# Fitting a nanobody to an aromatic surface with an acidic edge

The target, Axin interactor, dorsalization-associated protein, presents a site with mixed chemistry. Aromatic side chains on its strands lie near a cluster of carboxylates, so a binder must cover nonpolar surface while accommodating charged groups that are costly to strip of water. All structures and binding effects described here are computed predictions, not measurements.

Target sequence: MTLLTIRIEKIGLKDAGQCIDPYITVSVKDLNGIDLTPVQDTPVASRKEDTYVHFNVDIEIQKHVEKLTKGAAIFFEFKHYKPKKRFTSTKWFAFMEMDEIKPGANCNRTVQETH

Starting nanobody: QVQLVESGGGSVQPGGSLRLSCVVSGYSISTFQIGWFRQVPGKGLEWVSGIHVKRGRTYYADSVKGRFTISQDNAKNTVYLQMNSLKPEDTAMYYCAAKSDSSTDDDGDLYWGKGTQVTVSS

Backbone model:
Amino acid sequence: MTLLTIRIEKIGLKDAGQCIDPYITVSVKDLNGIDLTPVQDTPVASRKEDTYVHFNVDIEIQKHVEKLTKGAAIFFEFKHYKPKKRFTSTKWFAFMEMDEIKPGANCNRTVQETH
Amino acid sequence: QVQLVESGGGSVQPGGSLRLSCVVSGYSISTFQIGWFRQVPGKGLEWVSGIHVKRGRTYYADSVKGRFTISQDNAKNTVYLQMNSLKPEDTAMYYCAAKSDSSTDDDGDLYWGKGTQVTVSS
């Protein structure tokens, strides 16, 4: 039986260097949006640039690929802490359907805000 | 340029319904994953619902499952959020956001609307 590993290399965001304690949450959802796996957090990223947050981490999905229902998707949220407001907020998201995943796939994301 | 415009917000009593619209211009919605987020003043954005437009797959946060329905109309380049059985805790500014549908090796563009207010009060 096969476990899927997703490599999250970097996320591109406007003002990425201003993000405090940035991390990614990862979960697998079925067709109805119900979590098939526990939500997993990446470690907080420490390497930031003006437009990128670099994670370079592997996330092992906590369910064998053969046991995932057809149409399952991986849900990603980028979260960061706003210390003046004292809460964590989502700044980016993505759904990646399981049947779109290529062998050796990595998750690279860039967020651009249009003025 | 890609633009997102939300509409359909307003004031309702608890138990009421509203239908939000997110009209996209500049590109076909079929090139995006689209999500609804909400924000109460003084709190961060909370994901509410999402749709993978090309595949027609829909996703919901646990707090809204069974009450909210996300849908699409490709001819109008629009995504909807039907909100039923509204509660005071659903009061928030609602935003739609579009992200390019891309592989794991691609950078994606993310676009945000300006938001539409939903107020649920007795």

Numbering is sequential along each chain and follows no antibody scheme. At the start, binder F37, W47, Y59 and L110 rest against a target patch that includes W92, F93 and F95, while the CDR2 loop faces target E97 and D99. Each variant is compared with the working design, the best one found up to that point. Substitutions are always in the binder.

## CDR2 and the acidic edge

The first substitution is H52N, at a histidine that lies against target E97. Predicted binding is stronger, and N52 enters the working design. The asparagine donates a hydrogen bond to E97, which probably suits a carboxylate better than simple contact with the ring.

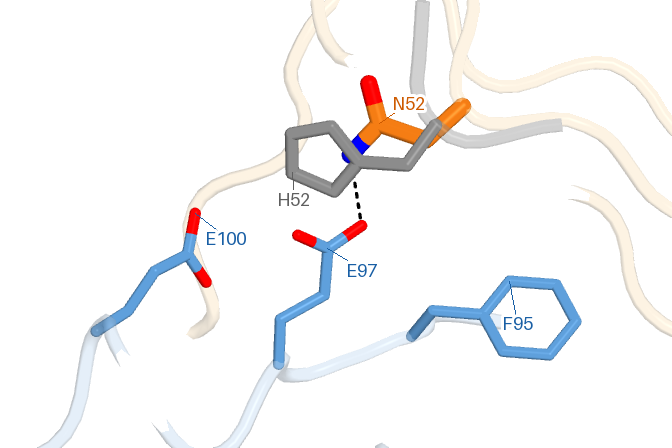
H52N near target F95, E97 and E100, with the old side chain gray, the new one orange and target residues blue. Throughout, dashed lines are the polar contacts of just the one model drawn; the description keeps to bonds found in a majority of the models.

The next variant combines R57K, S100L and D109L. Binder R57 forms salt bridges with target E97 and D99, while in CDR3, S100 has no lasting contact and D109 grazes target E113. The variant is inferior by the score and is set aside. Lysine keeps the salt bridges, L100 finds no partner, and L109 only brushes target Q112 and E113. Leaving leucines unburied may be costly, but no single substitution can be blamed.

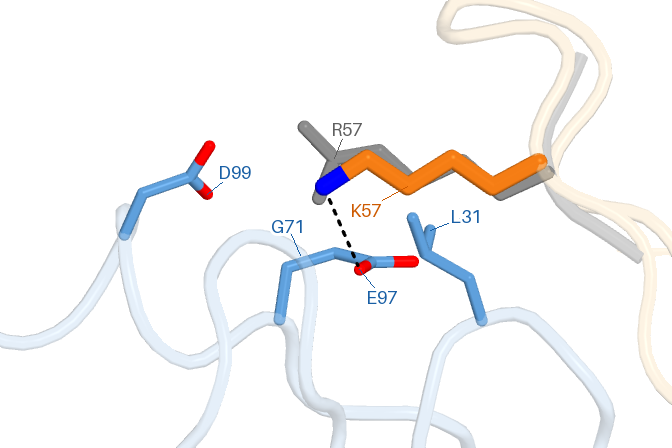
R57K beside target L31, G71, E97 and D99.

## CDR3 and the aromatic strand

S100D, T104R and D107N are introduced together. Binder S100 has no stable partner, T104 touches target M96 and bonds through its backbone to target R109, and D107 lies against target W92 while hydrogen bonding to the backbone of target G12. Computed binding goes up, and all three are carried forward. Yet D100 and R104 make no persistent contacts, and N107 only skims target G12, L13 and Q112. These contacts do not explain the gain, which belongs to the set as a whole.

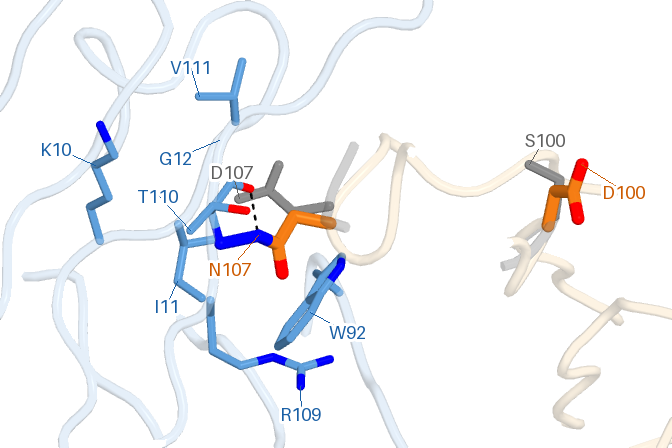
D107N and S100D, with target residues including G12, W92 and R109.

Another variant carries Q33V, D101N and S102P. In CDR1, Q33 lies against target F93 and F95 and hydrogen bonds to the F95 backbone. Binder D101 sits near the like charge of target E100, and S102 has no regular partner. Predicted binding is much weaker, so the variant is discarded. Valine still touches F95 but cannot make the hydrogen bond, N101 is unengaged, and P102 grazes F95. The nanobody also moves, separating its W47 from target F95 and its D109 from target K14. Any of the substitutions could contribute.

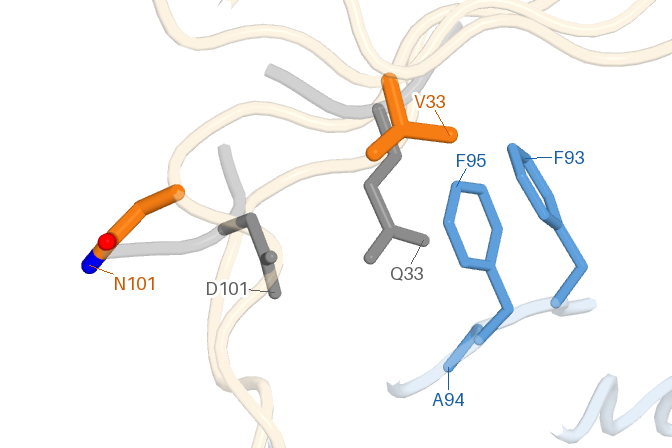
Q33V and D101N with target F93, A94 and F95.

L110D replaces a leucine that rests on target W92 and F93. It is predicted to be deleterious, and leucine stays. The aspartate leaves the rings and makes a backbone hydrogen bond with target E113, bringing like charges together, while binder D109 loses target K14. The likely cost is the exchange of nonpolar packing for an electrostatically awkward contact.

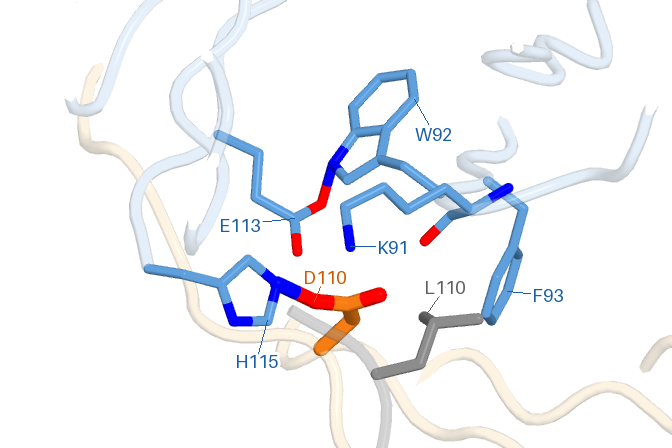
L110D among target K91, W92, F93, E113 and H115.

D106E, G108L and D109W alter the preceding stretch of CDR3. Binder D106 has no consistent contact, G108 lightly touches target G12, L13, W92 and Q112, and D109 meets target L13 and K14, hydrogen bonding to the K14 backbone. Computed binding goes down sharply, and the variant is rejected. It cannot be placed reliably on the target, so its contacts are unknown. Bulky residues at 108 and 109 may crowd a closely fitting loop, but this is only an inference.

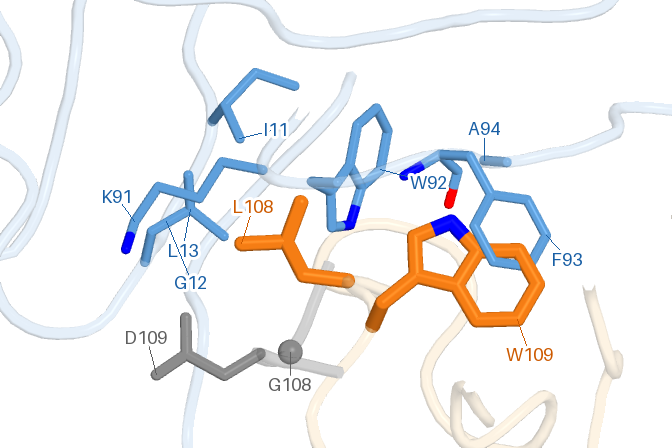
D109W and G108L, with the variant laid onto the earlier design's pose near target G12, L13, W92 and F93.

## Charged and neutral side chains across the site

R57H replaces the arginine that lies against target E97 and forms salt bridges with E97 and D99. The variant is superior by the score and becomes the working design. Histidine gives up the salt bridges but hydrogen bonds to E97 and touches target L31, while binder Y59 gains contact with target D30 and L31. A compact ring may fit this boundary between polar and nonpolar surface better than a long cation does.

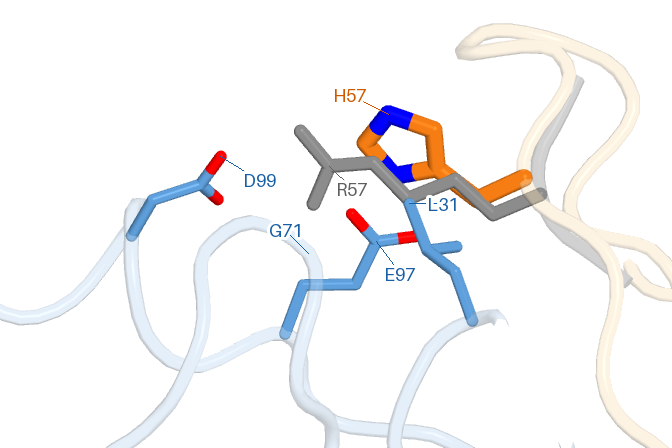
R57H with target L31, G71, E97 and D99.

L110D is now tested with H57 present, again replacing the leucine against target W92 and F93. The substitution is predicted to be strongly deleterious and is not kept. This time the aspartate stays by the rings and hydrogen bonds to the F93 backbone, while binder Q33 loses contact with F93. That bond probably cannot repay the cost of desolvating a charge against aromatic surface. In both backgrounds, aspartate appears a poor replacement for nonpolar cover.

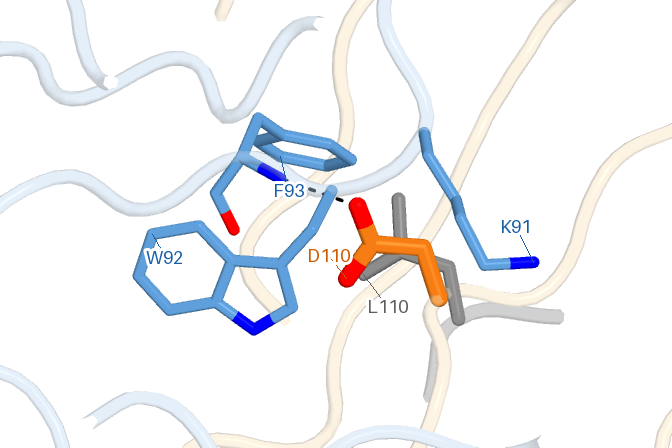
L110D beside target K91, W92 and F93.

The next variant contains R55K, K99G and D106E. Binder R55 forms salt bridges with target E97, D99 and E100. Binder K99 skims target W92, F93 and A94, and D106 skims target T114 and H115. Predicted binding is far weaker, and the working design stands. K55 touches E97 but keeps a salt bridge only to D99, while G99 and E106 have no stable partners. Binder Q33, H57 and D109 also lose packing contacts. Arginine's broad guanidinium may span the acidic cluster better than lysine can, although the glycine could also loosen CDR3.

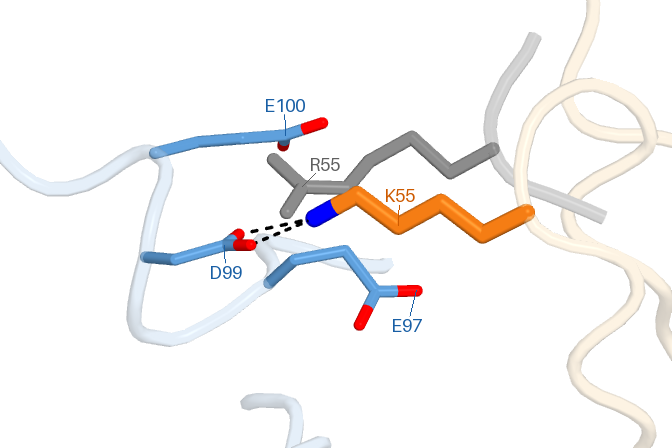
R55K facing target E97, D99 and E100.

## The CDR3 loop and the surface around F95

S102P alone changes a serine with no persistent target contact. Computed binding goes down steeply, so serine is retained. Proline gains contact with target M96, and binder N52 and Y59 pick up contacts too. However, binder Q33 loses target F93, W47 loses target F95, and D109 loses target L13. Proline restricts the backbone and may reshape the loop at the expense of packing elsewhere. This substitution could account for much of the loss in the earlier variant that contained it.

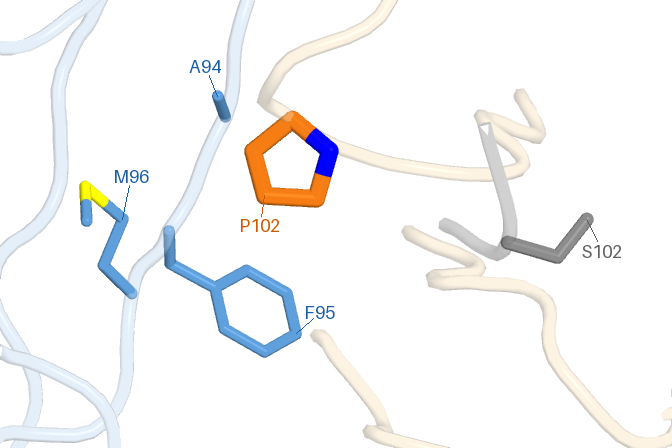
S102P near target A94, F95 and M96, with the old binder laid onto the new pose.

D101N neutralizes an aspartate that has no stable target partner in the current working design. The variant is inferior by the score and is dropped. Asparagine makes no lasting contact either, so the interface offers no explanation. The aspartate may help organize the loop itself.

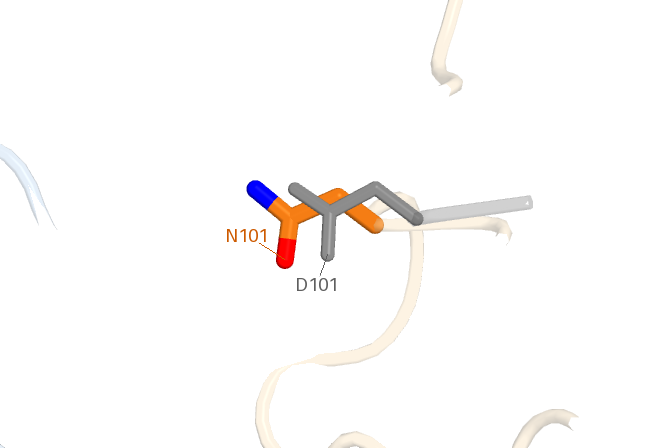
D101N, with no target residue close enough to be drawn.

Y59I changes a CDR2 tyrosine that touches target K29, D30, L31, A73 and F95 and hydrogen bonds to target E97 and the G71 backbone. Predicted binding is much weaker, and tyrosine stays. Isoleucine reaches target K29, G33, F75 and F95 but makes neither hydrogen bond. The nanobody settles differently, and its W47 loses target F95. Hydrophobicity alone seems unable to replace the ring's reach and the hydroxyl's bonding.

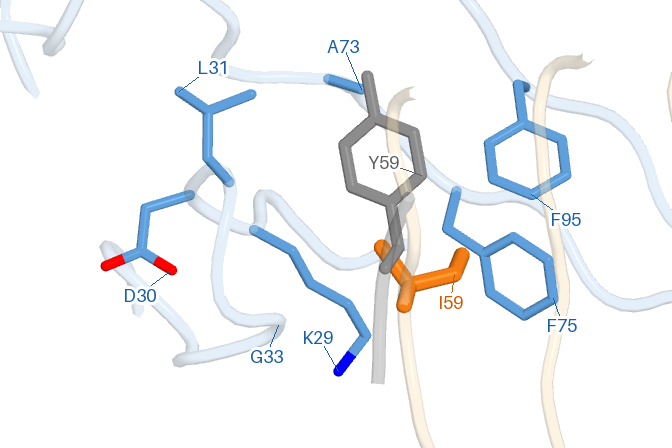
Y59I among target K29, D30, L31, G33, A73, F75 and F95.

D105E lengthens a CDR3 side chain that only brushes target T114 and H115. It is predicted to be roughly neutral and is not adopted. Glutamate has no persistent contact, consistent with a peripheral position that accepts either acid.

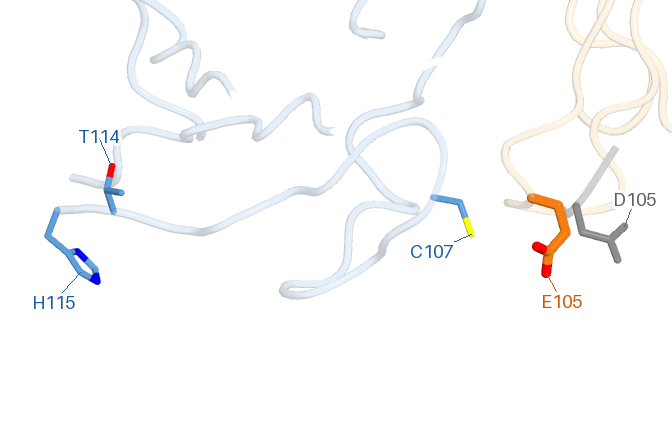
D105E near target C107, T114 and H115.

S30R, D101Q and R104Y are made together. Binder S30 and D101 have no regular partners, and R104 grazes target T114. Computed binding goes down, and none is carried forward. R30 and Q101 remain unengaged, Y104 just reaches target F95 and R109, and binder D109 loses target L13. The result agrees with a preference for aspartate at 101, without isolating it.

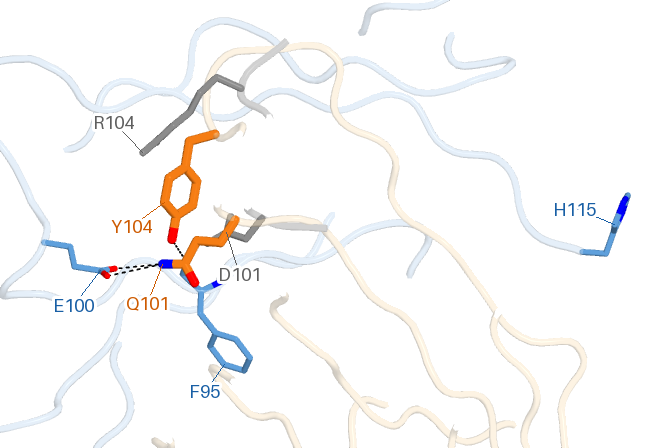
R104Y and D101Q with target F95, E100 and H115.

Y59V puts a small branched residue in place of the tyrosine that spans target K29, D30, L31, A73 and F95 and bonds to target G71 and E97. The variant is far inferior by the score and is rejected. Valine touches target K29, F75 and F95 without hydrogen bonding. As the nanobody repositions, its W47 loses target F95 and its R55 loses the salt bridge to target E97. Together with the isoleucine result, this suggests that tyrosine helps set the orientation of the whole binder.

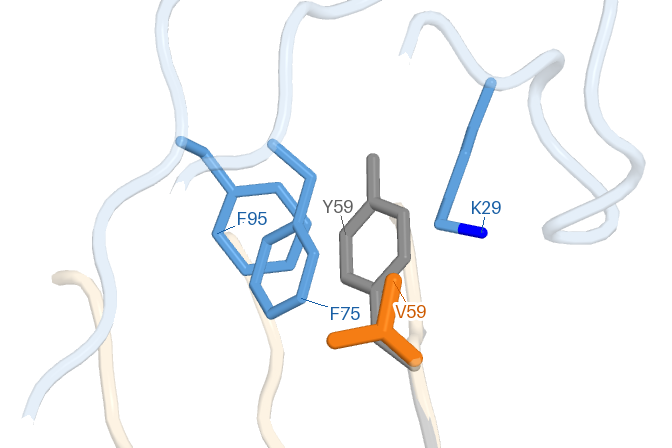
Y59V near target K29, F75 and F95, with the old binder laid onto the new pose.

Q33E places a charge on the side chain that lies against target F93 and F95 and hydrogen bonds to the F95 backbone. It is predicted to be highly deleterious, so glutamine remains. Glutamate is modelled with the same contacts, but binder Y59 loses target L31 and its bond to the G71 backbone. Partly burying a carboxylate beside aromatic rings is a plausible cost, even when the local geometry looks unchanged.

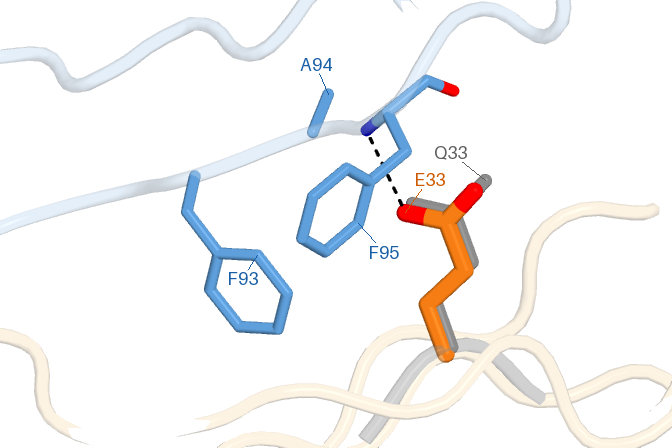
Q33E against target F93, A94 and F95.

## The interface as a whole

The best design carries H52N, R57H, S100D, T104R and D107N. Its predicted binding is much stronger than that of the starting nanobody, and the modelled interface is moderately confident.

Final nanobody: QVQLVESGGGSVQPGGSLRLSCVVSGYSISTFQIGWFRQVPGKGLEWVSGINVKRGHTYYADSVKGRFTISQDNAKNTVYLQMNSLKPEDTAMYYCAAKDDSSRDDNGDLYWGKGTQVTVSS

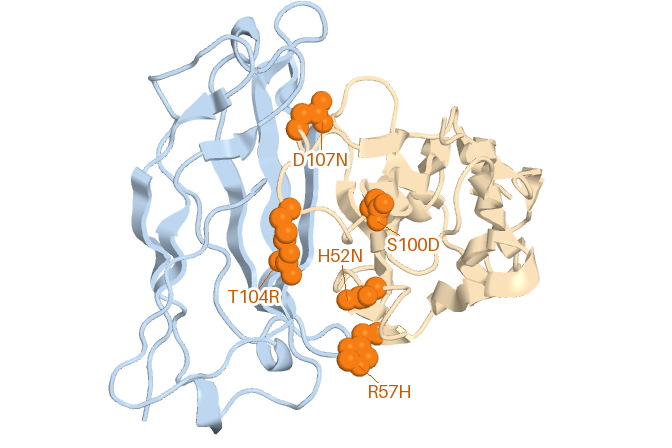
The final complex, with the target pale blue, the binder pale orange and side chains that differ from the start as orange spheres.

The predictions favor uncharged cover over the target's aromatic patch: leucine at binder position 110 against W92 and F93, and glutamine at 33 beside F93 and F95. Binder F37 and W47 complete this cover, although neither was varied. Tyrosine at 59 links packing to hydrogen bonding in a way that isoleucine and valine do not.

At the acidic edge, the predictions favor hydrogen bond donors, asparagine at binder position 52 and histidine at 57, directed toward target E97. Binder R55 supplies the salt bridges, and G108 and D109 hold CDR3 near target W92 and K14, though these three were changed only in combinations.

The changes to avoid, by these predictions, are carboxylates at binder positions 33 and 110, aliphatic replacements at 59, proline at 102 and, more tentatively, added bulk at 108 and 109. Aspartate is preferred at 101 despite having no steady partner, a reminder that a residue can matter without visibly touching the target.